A minibinder against a Flavobacteriales lipocalin-like domain-containing protein

The binder covered an exposed β-strand and a neighbouring loop on its target, a lipocalin-like domain-containing protein from Flavobacteriales. All structures and effects on binding were computed, not measured.

Target sequence: MKYLTTLIVLLVLNTDSNFDYKKLIGTWSRKSIANTKDTGVFIFKSDSTASFEVRKANTDNLIAGMTGPYSILKSKGILKVTMLGKEKTFKIIKLSQDTLTFTNVTENKEAQTFVRSK

Starting binder, 67 residues: QNELDKPVLVELRYKDGGDKTEDTFFAVVKKGDAADQAAKFRALLESIAKDEGRPVTIVTEVTPVPQ

Predicted structure:
């Protein structure tokens, strides 16, 4: 199963990367992160700063988060985010006005889908 | 005390020899726990920085959380 999943991720990485990357800017949320009901929130700013926050389900109250720089290799649809001194590399699969989907290229192959919050 | 139960934001920022803030960690904790939690967060971040081979200075701030 690892080889098939790896191959699928590689094929996706080599397909479509022609997104409107201005749409990345903003706030994106995903419910039920890890084994919790809490919300994961990515924030991408035009100054190349990204934040990831965990917020309490139903109240949207901040629990914890991190910030760090991000960059985009637009020719390949690669998003690199550094937080706590650790760089993570993602492949953008979908980027529209309301949906952001990406996979972690260096670690796990499961895609994560976020919905624009505002 | 009621005041010590109020939420505060503990923010730890990595500094690498300049005034640029690149990496931060932040968490909302009870005011009464803030000093102890900040010390534990600092120790964790210093351990991560050491493992990554990065010489960093960590600056800690504690601010009230707006209602």
């Amino acid at each position: 199963m690892k080889y098939l999943t790896t191959l699928i991720v590689l094929l996706v990485l080599n397909t479509d990367s022609n997104f409107d990357y201005k749409k990345l800017i903003g706030t994106w949320s995903r419910k039920s992160i890890a084994n919790t009901k809490d919300t994961g929130v990515f924030i991408f700013k035009s100054d190349s700063t990204a934040s990831f926050e965990v917020r309490k389900a139903n109240t949207d109250n901040l629990i914890a988060g991190m910030t760090g720089p991000y960059s985009i290799l637009k020719s390949k649809g690669i998003l690199k985010v550094t937080m706590l001194g650790k760089e993570k590399t993602f492949k953008i699969i979908k980027l529209s006005q309301d949906t952001l989907t990406f996979t972690n290229v260096t670690e796990n192959k499961e895609a994560q889908t976020f919905v624009r919050s505002k | 005390q009621n005041e010590l139960d109020k939420p505060v934001l503990v923010e730890l920022r990595y500094k690498d020899g300049g005034d640029k803030t690149e990496d931060t960690f932040f968490a909302v904790v009870k005011k009464g726990d803030a000093a102890d939690q900040a010390a534990k967060f600092r120790a964790l971040l210093e351990s991560i920085a050491k493992d990554e081979g990065r010489p960093v200075t960590i600056v800690t701030e504690v601010t009230p959380v707006p209602q």

The binder's second strand paired with the target strand through backbone hydrogen bonds, joining binder T24, F26 and V28 to target T67, G65 and I63, respectively. Its first strand and helix faced the target loop at L84 and G85. Each candidate was made from the current lead, initially this starting design.

1. T24S changed a second-strand threonine that hydrogen-bonded to target T67 through both backbone and side chain. Predicted affinity improved over the start, and the candidate became the current lead. Serine kept those bonds, suggesting that the threonine methyl was dispensable. Binder D23, F26 and L45 each lost some contact, so the contacts did not explain the gain.

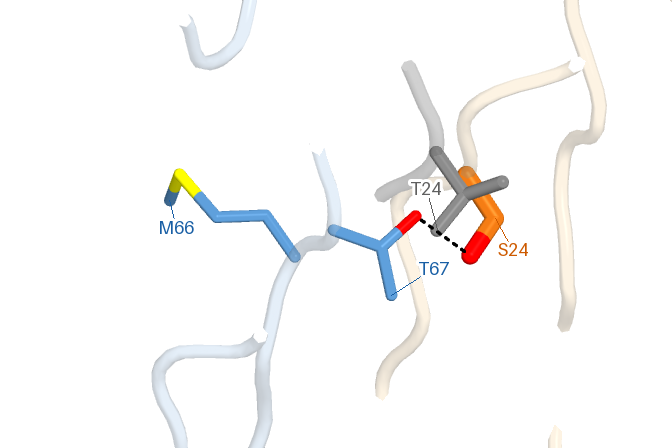
T24S beside target M66 and T67, with the old side chain gray, the new one orange and target residues blue. Here and below, any dashes link polar atoms that lie close in one sampled model; the description keeps to bonds found in a majority of the models.

2. L45F replaced a helix leucine that only grazed target L84. Versus the current lead, the variant was predicted to be a much weaker binder. It could not be placed reliably on the target; the larger, rigid ring may have disturbed packing around the helix.

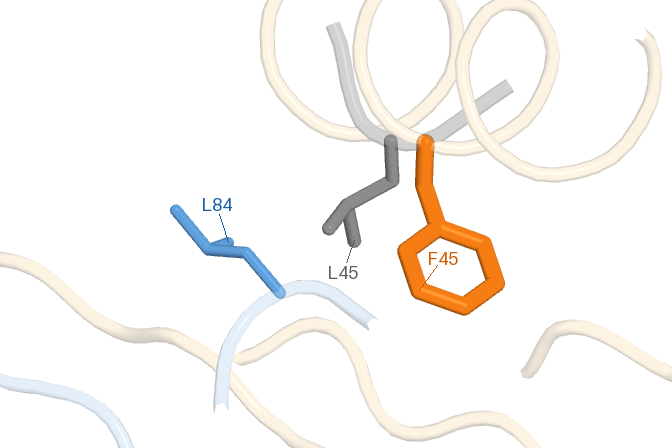
L45F with target L84.

3. D23V replaced a second-strand aspartate lying against target T67 and G68. Taken on its own, it appeared to disfavor modelled binding. Valine kept only G68, while binder T21 reached target P69. A polar side chain may suit this spot better.

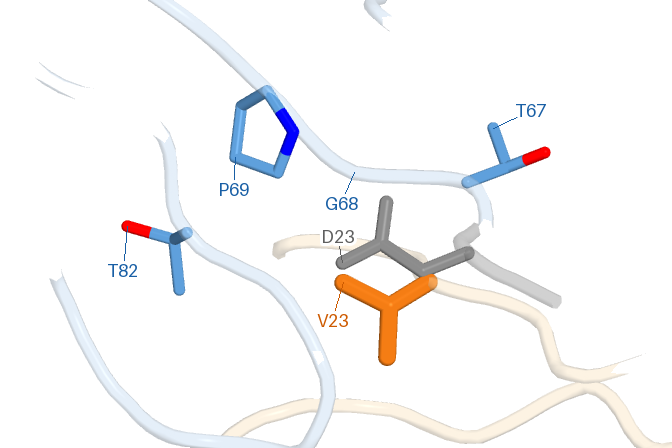
D23V with target T67, G68, P69 and T82.

4. V28N changed the second-strand valine that rested on target L62 and paired with I63. Predicted binding was diminished. Asparagine kept the pairing but traded side-chain packing for a hydrogen bond to the L62 backbone. Binder D23 and L45 regained loop contacts, while Y14 and S24 lost hydrogen bonds to target L84 and T67. The new polar bond probably could not replace compact hydrophobic packing.

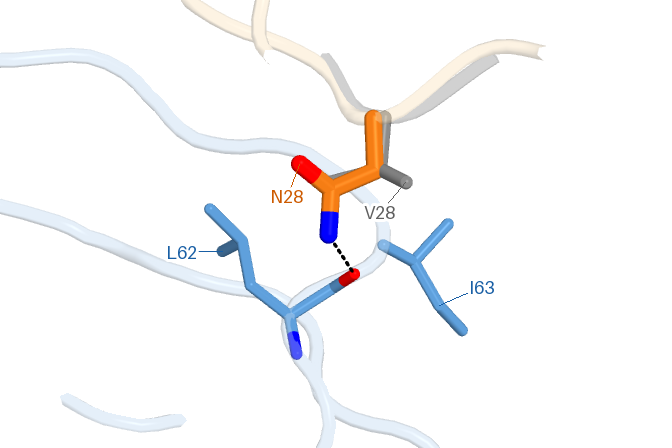
V28N with target L62 and I63.

5. L9Y altered a first-strand leucine in marginal contact with target L62. Computed affinity worsened sharply, and no dependable bound arrangement emerged. So small a contact hardly explained the loss; tyrosine may have fitted poorly into the binder's own fold.

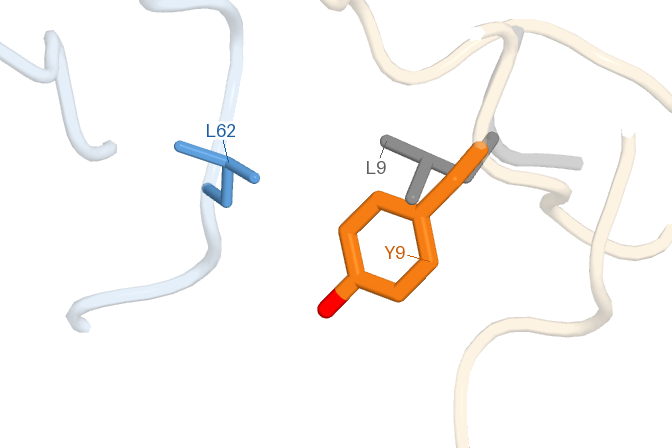
L9Y with target L62.

6. A27R replaced the second-strand alanine that sat against target A64. The variant showed a loss in predicted affinity. Arginine still touched A64, and binder T21 picked up target P69. The long, charged side chain found no acidic partner, which may have made it costly to accommodate.

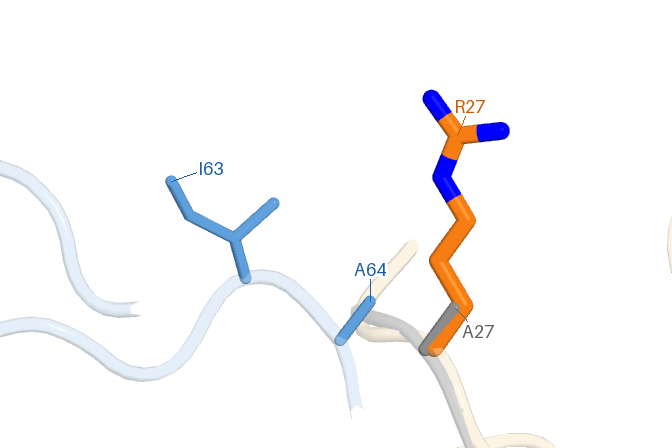
A27R with target I63 and A64.

7. V28G and I48V removed the side chain on target L62 and shortened a helix residue that brushed target L84. Expected affinity fell far below that of the current lead, and the binder's placement was uncertain. Glycine offers little packing and tends to loosen strands, but its effect could not be separated from that of I48V.

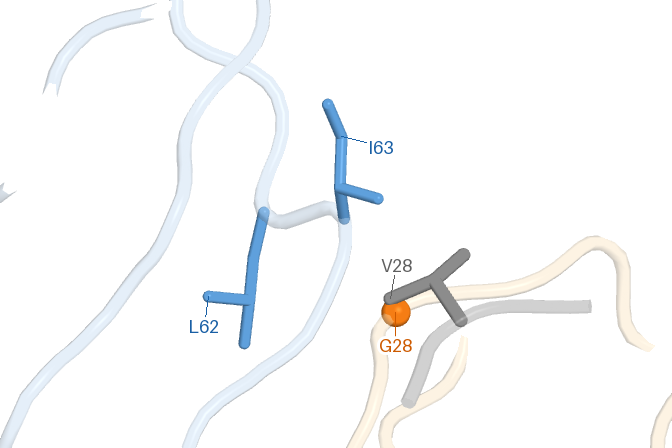
V28G with target L62 and I63.

8. D23L and E52Q changed the aspartate against target T67 and G68 and a helix glutamate at the fringe of target G85 and K86. The variant was predicted to bind much more weakly than the current lead. Leucine only skimmed T67 and G85, glutamine stayed marginal at G85, and binder Y14 lost its hydrogen bond to target L84. Either substitution could have loosened the fit.

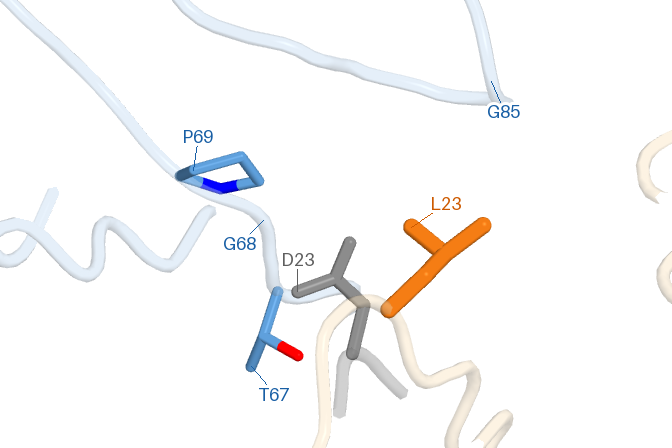
D23L with target T67, G68, P69 and G85.

9. L9I and S24I altered the leucine near target L62 and the serine bonded to target T67. Together, they appeared to strongly disfavor modelled binding, leaving no trustworthy complex. Isoleucine lacks the serine hydroxyl, a plausible cost, although branching at binder position 9 may also have mattered.

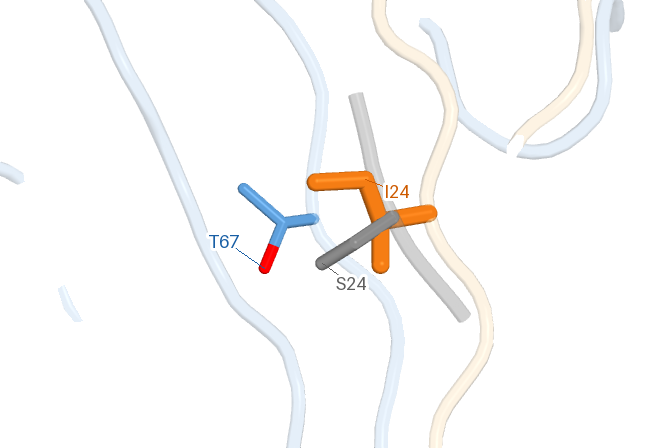
S24I with target T67.

10. F26H and V28Y replaced the central phenylalanine, which spread over target E53, L62, A64, G65 and M66, and the valine on L62. Predicted binding was greatly diminished, with no reliable placement. A more polar ring at 26 and a bulkier residue at 28 could each have disrupted this largely apolar patch.

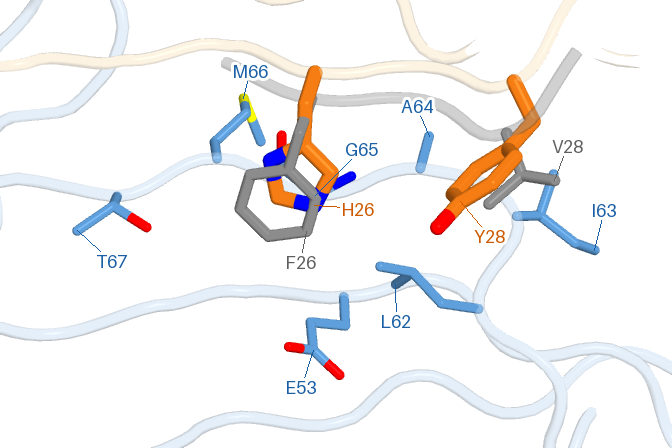
F26H and V28Y with target E53 and L62 through T67.

11. V28M put a longer, flexible hydrophobe in place of the valine on target L62. Computed affinity worsened. Methionine kept the L62 contact and the pairing with I63, and binder D23 gained a hydrogen bond to target G85, but binder Y14 and S24 lost hydrogen bonds. Hydrophobicity alone seemed insufficient; valine's compact, β-branched shape may have seated the strand better.

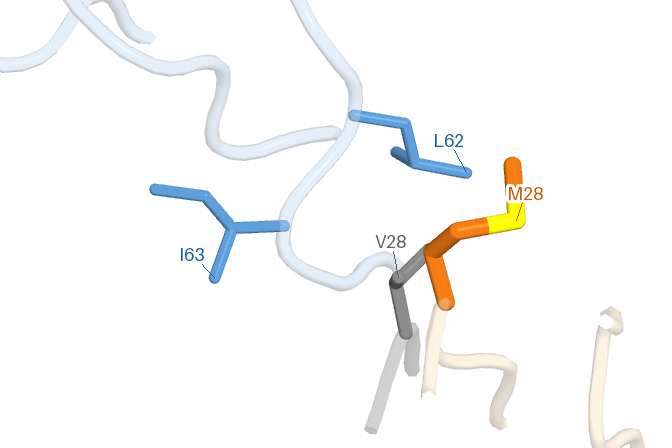
V28M with target L62 and I63.

12. D16F replaced a first-strand aspartate that scarcely reached target G85. The variant showed a large gain in predicted affinity and became the current lead, retaining T24S. Phenylalanine lay against both L84 and G85 of the target, although binder S24 lost a hydrogen bond to T67. The ring probably buried the leucine and the flat surface at glycine as a short carboxylate could not.

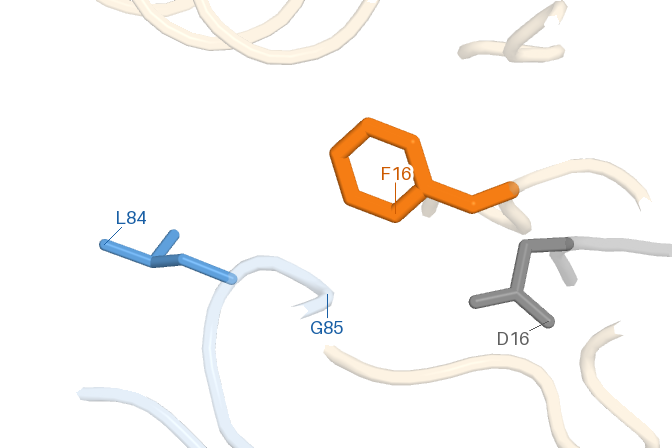
D16F with target L84 and G85.

13. F26L changed the ring that now covered target L62, A64, G65 and M66. Predicted affinity dropped steeply versus the current lead, and the bound arrangement was unresolved. The shallow surface over alanine and glycine probably needed a broad, flat hydrophobe.

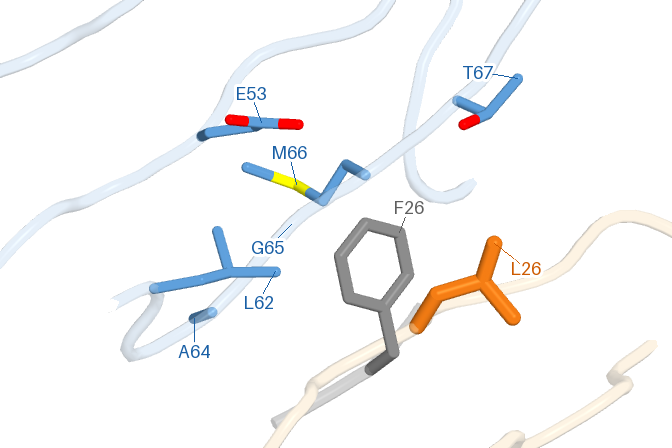
F26L with target E53, L62 and A64 through T67.

14. D23H and V28D altered opposite ends of the paired strand, where aspartate met target T67 and G68 and valine met L62. The variant was expected to be a weaker binder than the current lead. Histidine added contact with target P69, while the new aspartate kept the I63 pairing but lost L62. That lost packing was a plausible cause, though neither substitution was tested alone.

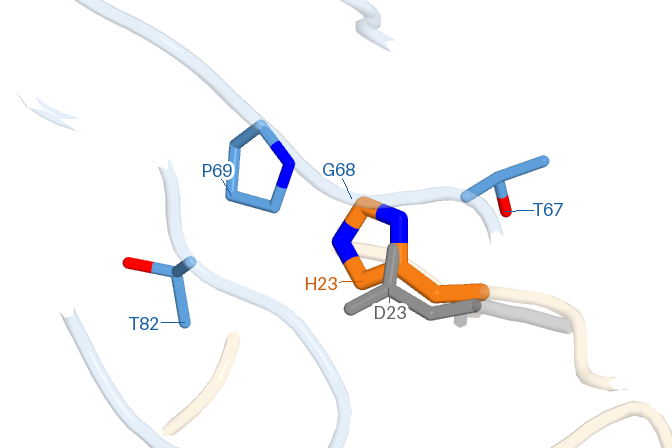
D23H with target T67, G68, P69 and T82.

15. V28Y again replaced the valine on target L62, this time with binder F26 intact. Taken on its own, it appeared to strongly disfavor predicted binding. Tyrosine kept the valine's contacts and binder S24 regained a hydrogen bond to T67, but F26 lost target M66. The bulky ring may have shifted its neighbour on the same face of the strand.

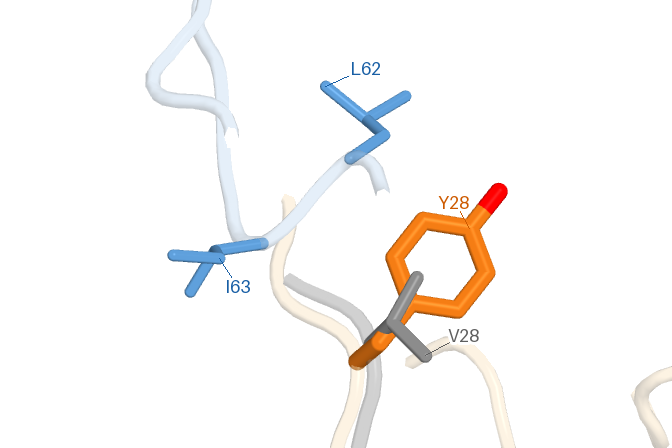
V28Y with target L62 and I63.

16. F25I and E52L changed a second-strand phenylalanine against target M66 and L84 and the helix glutamate near G85 and K86. Modelled binding was enhanced, and both substitutions joined the current lead. Isoleucine touched only L84, leucine remained peripheral at G85, and binder S24 recovered a hydrogen bond to T67. A strand-favoring isoleucine or the removal of a charge might have helped; neither was isolated.

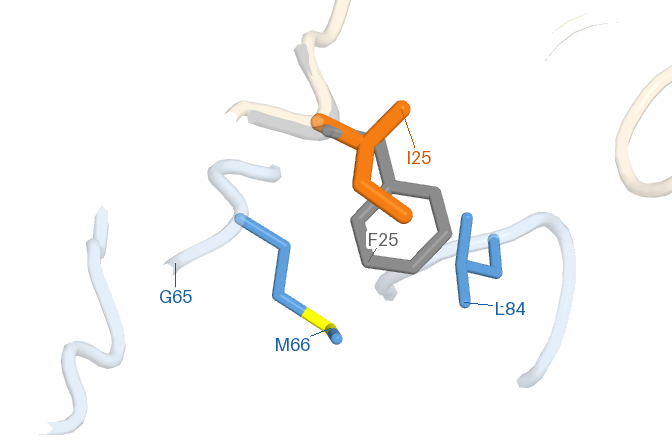
F25I with target G65, M66 and L84.

17. Y14R replaced the first-strand tyrosine that leaned on target L84 and hydrogen-bonded to its backbone. Predicted affinity worsened greatly. Arginine made no consistent target contact, and the binder sat differently, suggesting that tyrosine had helped fix its position against the loop.

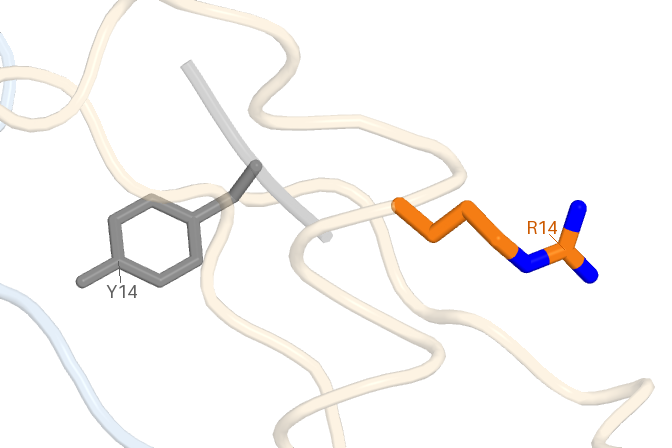
Y14R, with the old binder laid onto the new pose.

18. L52K changed the helix leucine that lightly touched target G85. The variant showed essentially no change in predicted affinity and was not carried forward. Lysine hydrogen-bonded to the G85 backbone, but such a peripheral bond probably offered little advantage over bonding to water.

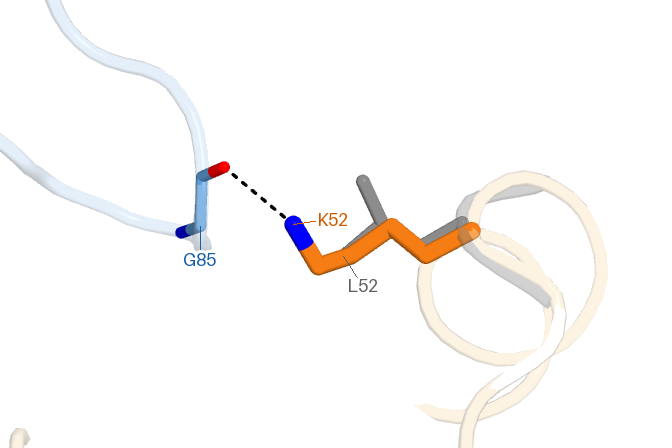
L52K with target G85.

The best design overall was candidate 16, carrying D16F, T24S, F25I and E52L. It was predicted to bind far better than the start, with a confidently modelled interface.

Final sequence: QNELDKPVLVELRYKFGGDKTEDSIFAVVKKGDAADQAAKFRALLESIAKDLGRPVTIVTEVTPVPQ

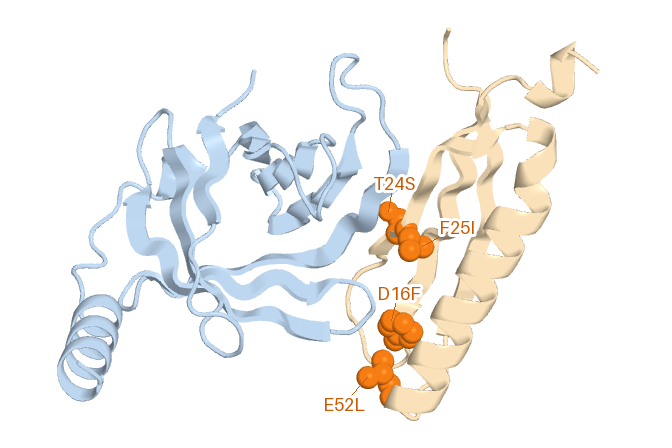
The final complex, with the target pale blue, the binder pale orange and side chains that differ from the start as orange spheres.

The predictions favored a binder that paired its backbone with target I63, G65 and T67 while covering the L84–G85 loop. Along the binder strand, they preferred a small hydroxyl residue at 24, phenylalanine at 26, alanine over arginine at 27, and compact, hydrophobic valine at 28. At the loop, they favored binder Y14 for packing and hydrogen bonding and F16 for aromatic cover, with I25 and I48 also against target L84. Binder position 52 accepted leucine or lysine about equally.

They argued against polar or larger side chains at binder position 28, removing the rings at 14 or 26, and introducing aromatics at 9 or 45. Every candidate that replaced binder D23 also fared worse, although only valine was tested alone.